Client: The target is a tail assembly chaperone.

Target sequence: MATDYTTPEGQVRLIIGDLDEGKRLFGDSELQGFLKLCNGSIKRAAADALDTIASSEALLSKKITTQDRSADGPAVADALRKHAEALRKRAAEEEAEANEDPFFEAFNFTPARSAEGEEAR

Starting minibinder sequence: SEYEYKARKNALAILRLMVEYDIFSEQATKALMEAMSPLSLEESLEIIDRVLEEARDNPEGYRQVLRIKRRVLAQ

Consultant: All structures and binding changes here are computed predictions, not laboratory measurements.

Client: The first design puts serine in place of the binder's Asn10 and tryptophan in place of its Tyr21. Asn10 hydrogen-bonds to the backbone of target Thr3 and Tyr5, while Tyr21 lies against target Ile15, Lys43, Leu87 and Arg90. Does the pair impair binding?

Consultant: Yes, predicted binding is severely impaired, and the binder has no reliable placement. Serine may be too short for those bonds, or tryptophan too bulky for its site. The starting sequence remains the template, the best design so far.

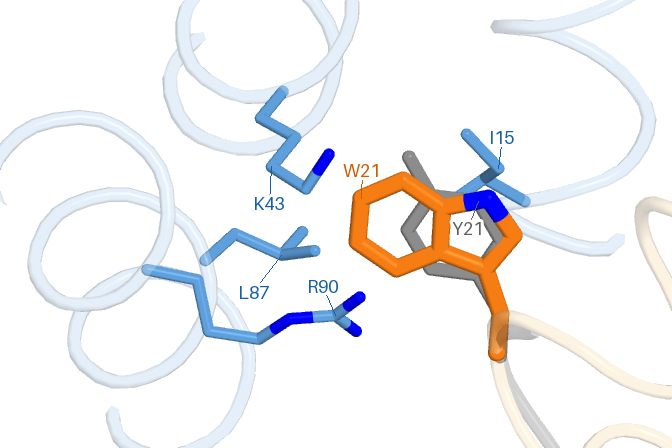
Tryptophan (orange) in place of binder Tyr21 (gray), overlaid on the earlier pose, with target Ile15, Lys43, Leu87 and Arg90 (blue). Only one of the repeated predictions is pictured each time, with dashes for its possible hydrogen bonds; the discussion ignores those that don't recur across predictions.

Client: Binder Lys9, in helix 1, only grazes target Thr6. Does glycine in its place make the association less stable?

Consultant: Yes, the modelled association becomes less stable. Glycine has the same marginal contact with target Thr6, so the contacts don't explain the loss.

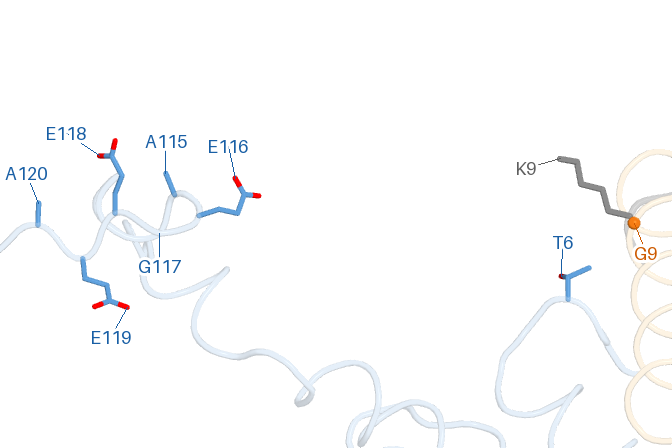
Glycine in place of binder Lys9, with target Thr6 and the stretch from Ala115 to Ala120.

Client: How's binding affected by proline in place of binder Arg16 and arginine in place of Ile23? Arg16, in helix 1, has no lasting target contact; Ile23, in the following loop, rests on target Leu14.

Consultant: Very negatively, in the prediction, and no dependable complex emerges. Proline could distort the helix here, and arginine brings charge to a hydrophobic contact. Either might be responsible.

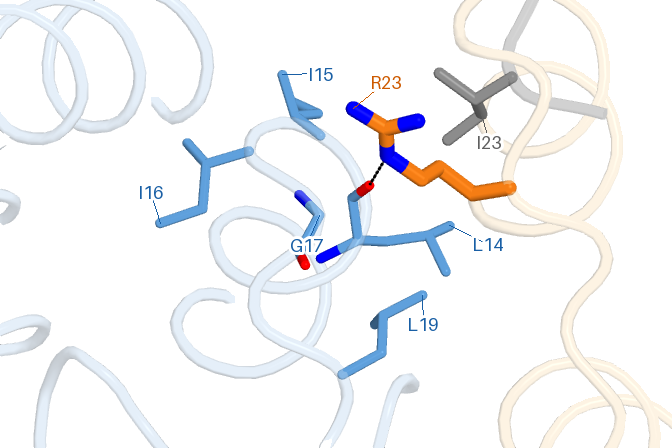
Arginine in place of binder Ile23, near target Leu14, Ile15 and Leu19.

Client: Does phenylalanine in place of binder Tyr21 leave binding unchanged? Besides its ring contacts, this helix 1 tyrosine hydrogen-bonds to target Lys43.

Consultant: No, predicted binding goes up, and this becomes the template. The hydrogen bond disappears, but the ring still sits against target Ile15, Lys43, Leu87 and Arg90. Binder Ile14 gains contact with target Leu14, and binder Ile23 with target Ile15, while binder Asn10 stops packing against target Tyr5. Lysine and arginine have long hydrocarbon stems, so this site probably suits a nonpolar ring better than one whose hydroxyl must shed water.

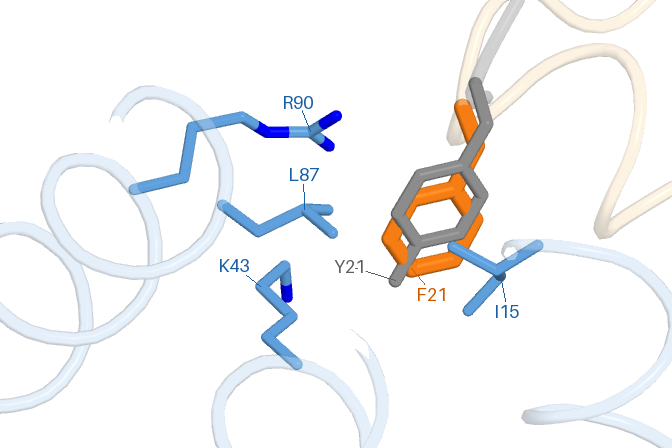
Phenylalanine in place of binder Tyr21, among target Ile15, Lys43, Leu87 and Arg90.

Client: Binder Gln27, in helix 2, leans on target Leu19. True or false: tryptophan in its place makes a weaker binder.

Consultant: True, it is predicted to be weaker. Tryptophan touches target Leu19 and Asp20, and binder Asn10 and Ala31 pick up packing against target Tyr5. However, binder Ala13 loses that tyrosine, and binder Ile23 loses target Ile15. The larger side chain may shift the binder's seating.

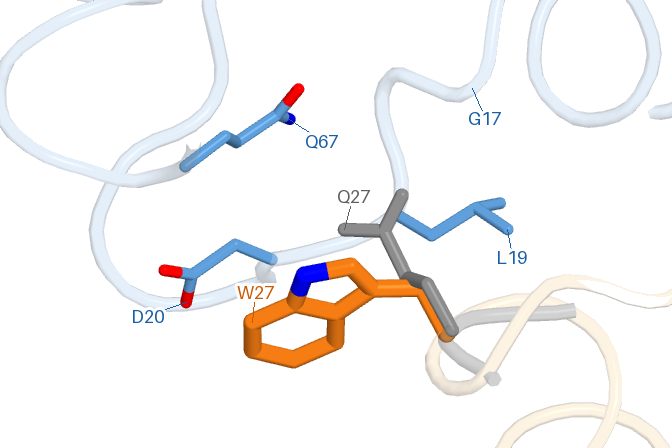
Tryptophan in place of binder Gln27, near target Leu19, Asp20 and Gln67.

Client: Could you say whether serine in place of binder Ala35 is favourable? That helix 2 alanine just brushes target Ala2.

Consultant: It is computed to be highly unfavourable. Serine holds no consistent target contact. Binder Asn10 and Ala31 settle against target Tyr5, and binder Ile23 parts from target Ile15. Serine's lower helix propensity might matter, but these contacts hardly explain so large a loss.

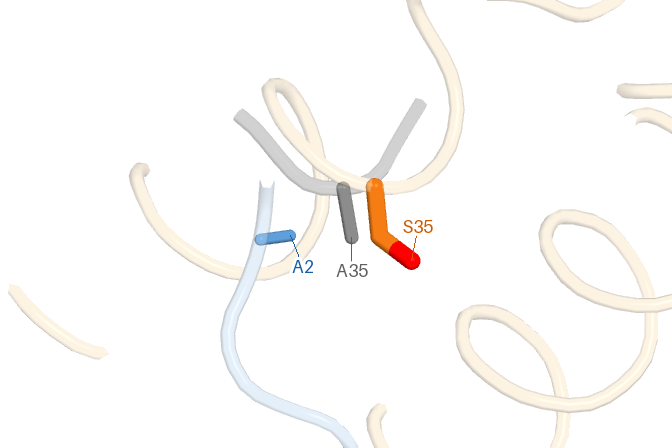
Serine in place of binder Ala35, with target Ala2.

Client: Back at binder Gln27, beside target Leu19, does arginine in its place impair binding?

Consultant: Yes, modelled binding is impaired. Arginine keeps target Leu19 and reaches target Gln67. As with tryptophan, binder Asn10 gains packing against target Tyr5 while binder Ile23 loses target Ile15. Both larger side chains seem to add a contact here at the expense of fit elsewhere.

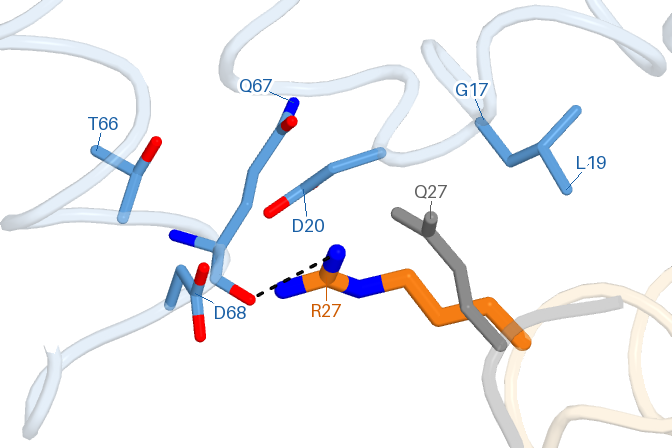
Arginine in place of binder Gln27, near target Leu19, Asp20 and Gln67.

Client: In the template, binder Asn10 bonds to the backbone of target Thr3 and Tyr5 and touches target Asp4. Does leucine in its place make the association less stable?

Consultant: Yes, the predicted association is far less stable, with no trustworthy arrangement of the two chains. Leucine is about asparagine's size, but its side chain cannot hydrogen-bond. This single substitution suggests that those bonds anchor helix 1.

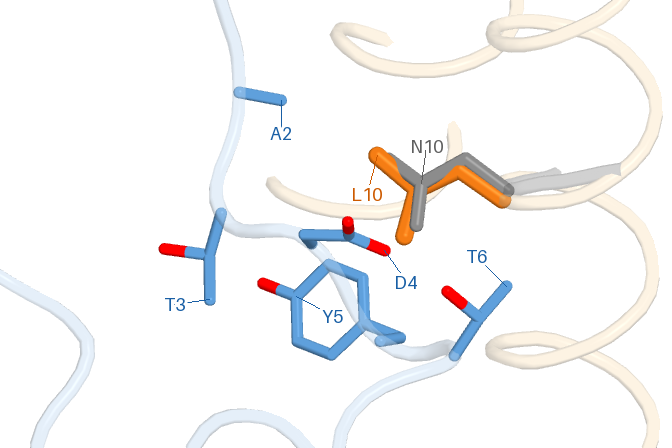
Leucine in place of binder Asn10, overlaid on the earlier pose, with target Thr3, Asp4 and Tyr5.

Client: How's binding affected by tryptophan in place of binder Met18 and tyrosine in place of Ala28? From helices 1 and 2 respectively, both old residues skim target Leu14, and the alanine also skims target Leu19.

Consultant: The expected effect is strongly negative, and the binder's position becomes uncertain. Two large rings may crowd the space between these helices and the target; light contact need not mean spare room.

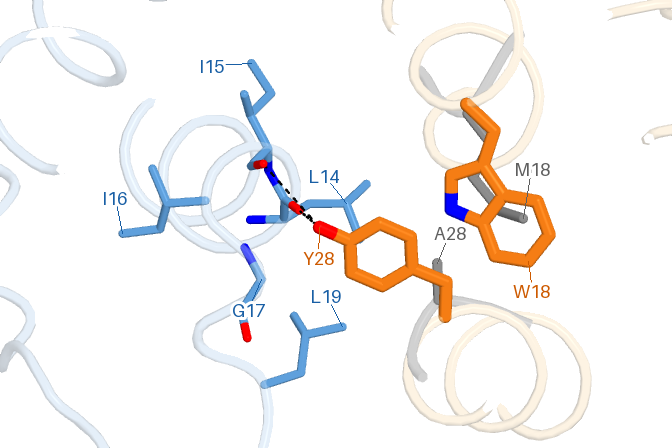
Tyrosine in place of binder Ala28 and tryptophan in place of Met18, near target Leu14 and Leu19.

Client: Does isoleucine in place of binder Asn10, with methionine in place of Ile14, leave binding unchanged? Asn10 makes those backbone bonds, and Ile14, a turn along, contacts target Tyr5 and Leu14.

Consultant: No, predicted binding drops sharply, leaving no credible docking. Isoleucine, like leucine, lacks the hydrogen-bonding amide, which could be explanation enough. Methionine's own effect can't be separated.

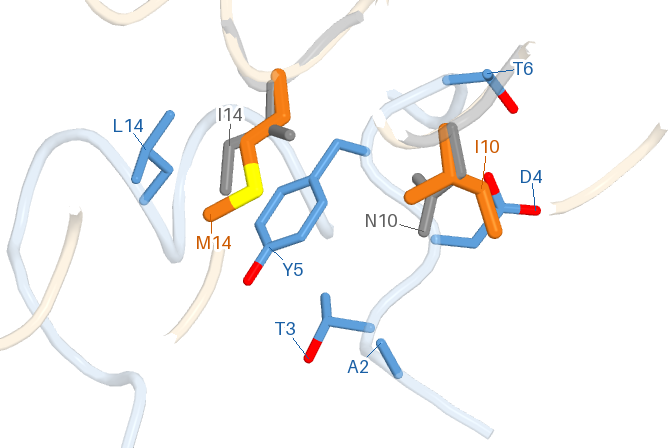
Isoleucine in place of binder Asn10 and methionine in place of Ile14, overlaid on the earlier pose, with target Thr3, Tyr5 and Leu14.

Client: True or false: alanine in place of binder Ile14, with arginine in place of Glu34, makes a weaker binder. Ile14 meets target Tyr5 and Leu14, whereas Glu34, in helix 2, has no regular partner on the target.

Consultant: False, it is predicted to be stronger, and both substitutions join the template. Binder Ala14 keeps target Tyr5 but gives up target Leu14, and binder Arg34 hydrogen-bonds to the backbone of target Leu19. Alanine may fit more comfortably, and a positive charge may suit a target loop carrying Asp20 and Glu21. Neither substitution can take the credit alone.

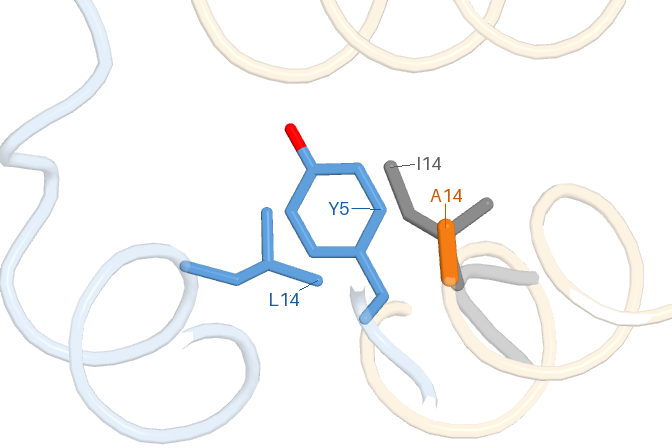
Alanine in place of binder Ile14, with target Tyr5 and Leu14.

Client: Is serine in place of binder Ala14, with tyrosine in place of Glu20, a favourable change? Ala14 touches target Tyr5. Glu20, also in helix 1, has a salt bridge with target Lys43 and a backbone hydrogen bond with target Arg90, but lies near the like-charged target Glu94.

Consultant: No, it is very unfavourable for predicted binding. Serine still touches target Tyr5. The new tyrosine hydrogen-bonds to target Lys43 and Glu94 and lies against target Lys43 and Arg90, while binder Ala13 loses target Thr6. The new bonds may not repay the lost salt bridge, and serine may be too polar for its site.

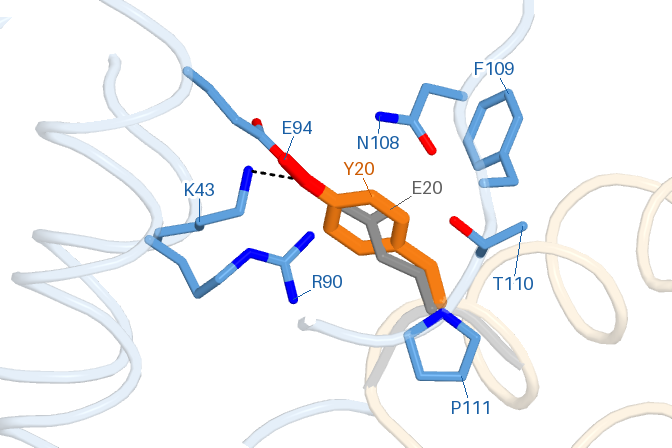
Tyrosine in place of binder Glu20, with the old binder overlaid on the new pose, near target Lys43, Arg90 and Glu94.

Client: Binder Glu46, in helix 3, and Asn58, in a loop, make no sustained target contact. Does arginine in place of Glu46, with aspartate in place of Asn58, impair binding?

Consultant: No, predicted binding is left intact. Neither new residue engages the target, which probably explains why the charge changes matter so little. The template stays as it is.

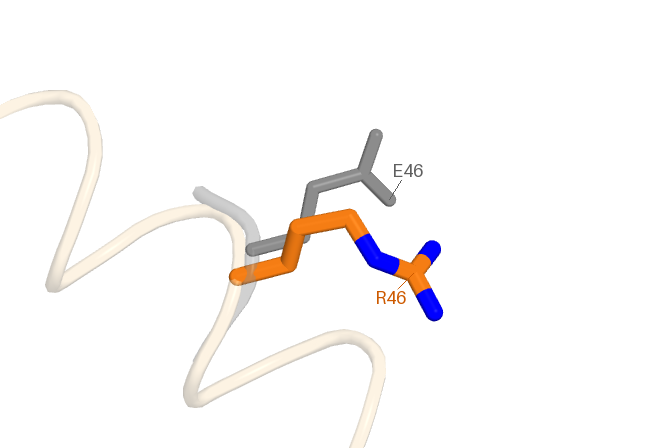
Arginine in place of binder Glu46, with no target residue near enough to show.

Client: Does tryptophan in place of binder Leu17, with isoleucine in place of Met18, make the association less stable? In this template both helix 1 residues press against target Leu14, and Leu17 also meets target Gln11.

Consultant: Yes, the computed association is much less stable. Tryptophan keeps target Gln11 but trades target Leu14 for Ile15 and Ile42, while the new isoleucine stays on target Leu14. The ring may be too large for the middle of the interface, or the branched isoleucine may sit poorly in the helix.

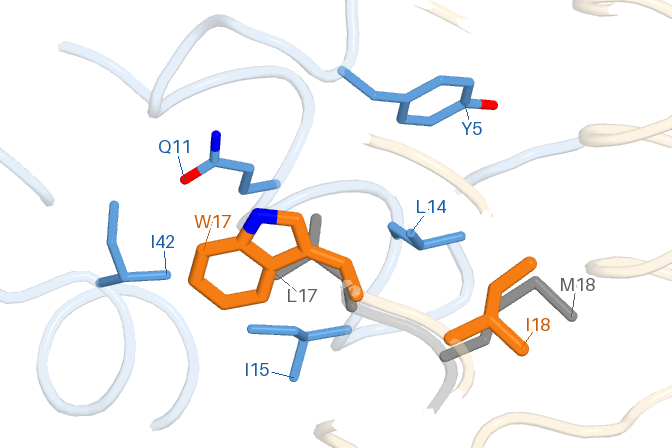
Tryptophan in place of binder Leu17 and isoleucine in place of Met18, with target Gln11, Leu14, Ile15 and Ile42.

Client: How's binding affected by valine in place of binder Ala14, which rests on target Tyr5?

Consultant: Negatively, according to the prediction. Valine keeps that contact, and binder Asn10 also comes to pack against target Tyr5. No lost contact explains the decline, but alanine's smaller size or stronger helix preference may suit this position.

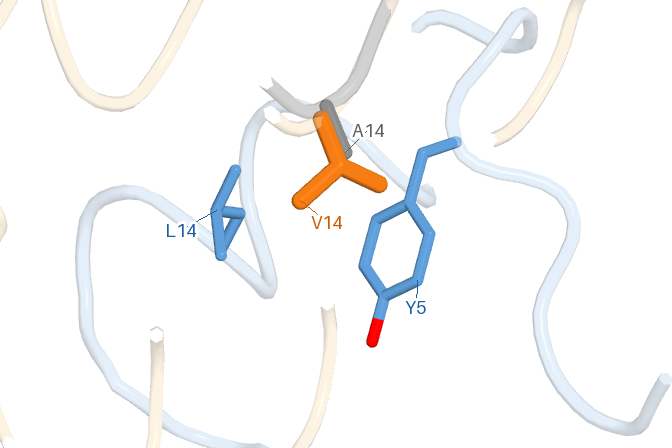
Valine in place of binder Ala14, with the old binder overlaid on the new pose, near target Tyr5 and Leu14.

Client: Does proline in place of binder Lys9, with valine in place of Ile47, leave binding unchanged? Lys9 scarcely reaches target Thr6, and Ile47, in helix 3, has no persistent target contact.

Consultant: Yes, modelled binding is essentially unchanged, and the template is kept. Proline grazes target Thr6, and valine stays out of the interface. Proline usually disturbs helices, so its tolerance here cautions against blaming glycine's earlier result simply on a weakened helix.

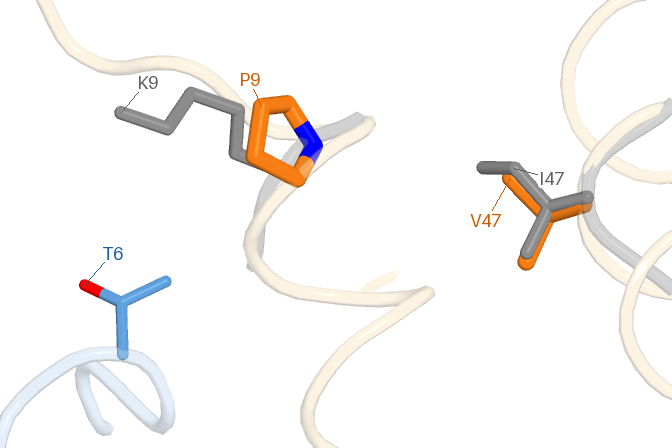
Proline in place of binder Lys9 and valine in place of Ile47, with target Thr6.

Client: True or false: arginine in place of binder Glu46, outside the interface, makes a weaker binder on its own.

Consultant: False, predicted binding barely shifts. Arginine again finds no target partner, so this position seems indifferent to the charge reversal. The substitution isn't carried forward.

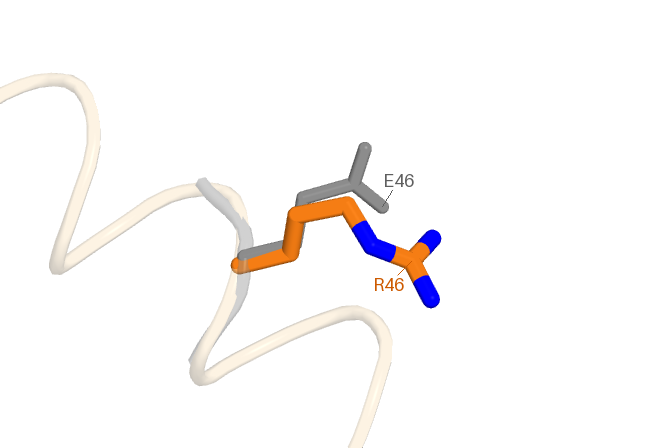
Arginine in place of binder Glu46, with no target residue within drawing range.

Client: Could you say whether tryptophans in place of binder Ala7 and Glu20 are favourable? Ala7, in helix 1, doesn't consistently touch the target, while Glu20 pairs with target Lys43 and bonds with target Arg90.

Consultant: They are predicted to be strongly unfavourable. Binder Trp7 finds no stable contact, binder Trp20 merely lies against target Arg90, and binder Gln27 loses target Leu19. Both designs lacking the salt bridge fare badly, which suggests it matters, though each carries a second substitution.

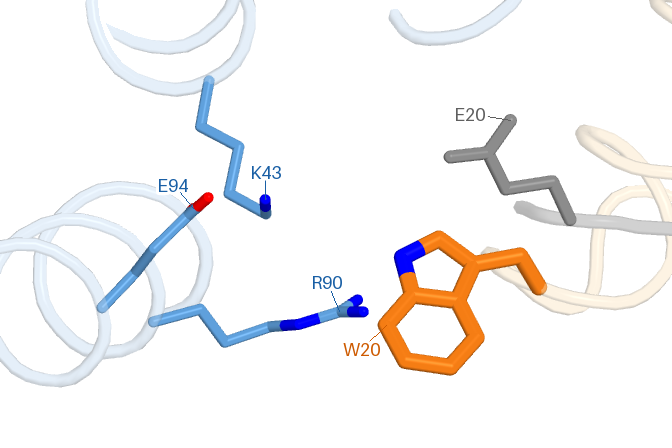
Tryptophan in place of binder Glu20, with target Lys43, Arg90 and Glu94.

Client: Does glutamine in place of binder Asn10, with tyrosine in place of Phe21, impair binding? Asn10 bonds to the backbone of target Thr3 and Tyr5, and Phe21 sits among target Ile15, Lys43, Leu87 and Arg90.

Consultant: Yes, binding is expected to suffer. Glutamine keeps the backbone bond to target Tyr5 but loses target Thr3, instead bonding and packing with target Asp4. Tyrosine retains the ring contacts and restores the bond to target Lys43. Since tyrosine already trails phenylalanine as a single substitution, the cost of glutamine's extra length is uncertain.

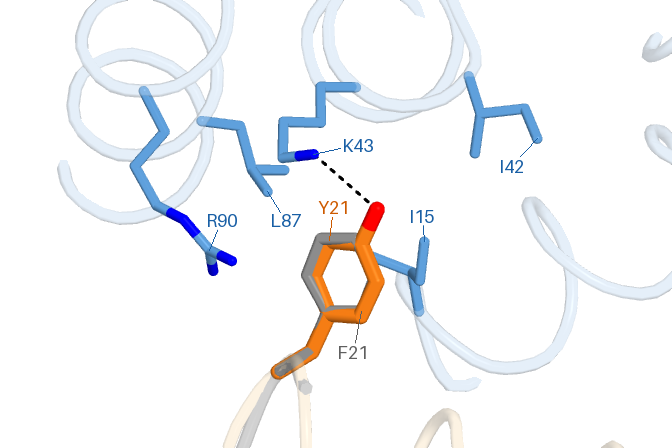
Tyrosine in place of binder Phe21, among target Ile15, Lys43, Leu87 and Arg90.

Client: Which design is best overall?

Consultant: The template with alanine in place of Ile14, phenylalanine in place of Tyr21 and arginine in place of Glu34. It is predicted to bind far better than the start, with a confidently modelled interface.

Final sequence: SEYEYKARKNALAALRLMVEFDIFSEQATKALMRAMSPLSLEESLEIIDRVLEEARDNPEGYRQVLRIKRRVLAQ

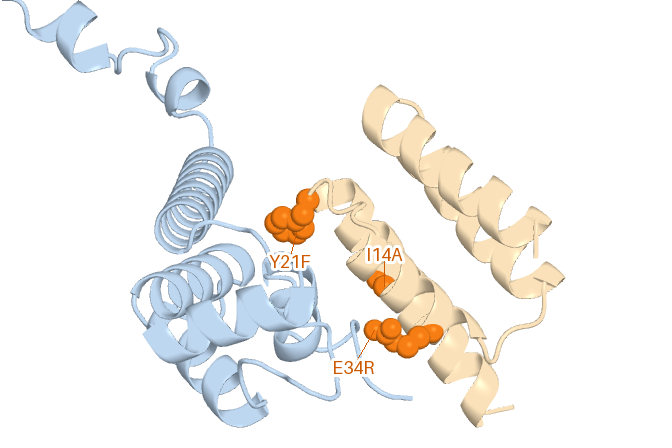
The final complex, with the target pale blue, the binder pale orange, and binder Ala14, Phe21 and Arg34 as orange spheres.

Client: What does this target want from a binder?

Consultant: The predictions favour an interface carried mainly by helix 1. They point to asparagine at binder position 10 for the backbone of target Thr3 and Tyr5, a small alanine at 14 against target Tyr5, and phenylalanine at 21 among target Ile15, Lys43, Leu87 and Arg90. Glutamate at 20 probably helps by pairing with target Lys43. The hydrophobic binder residues Leu17, Met18 and Ile23 cover target Leu14, while binder Gln27, Ala31 and Arg34 meet target Leu19 from helix 2.

They disfavour hydrophobic replacements at binder position 10, larger side chains at 27, glycine at 9 and serine at 35. Large aromatics at 17, 18, 20 or 28, tryptophan at 21, proline at 16 and arginine at 23 also look risky, though that evidence comes only from paired substitutions.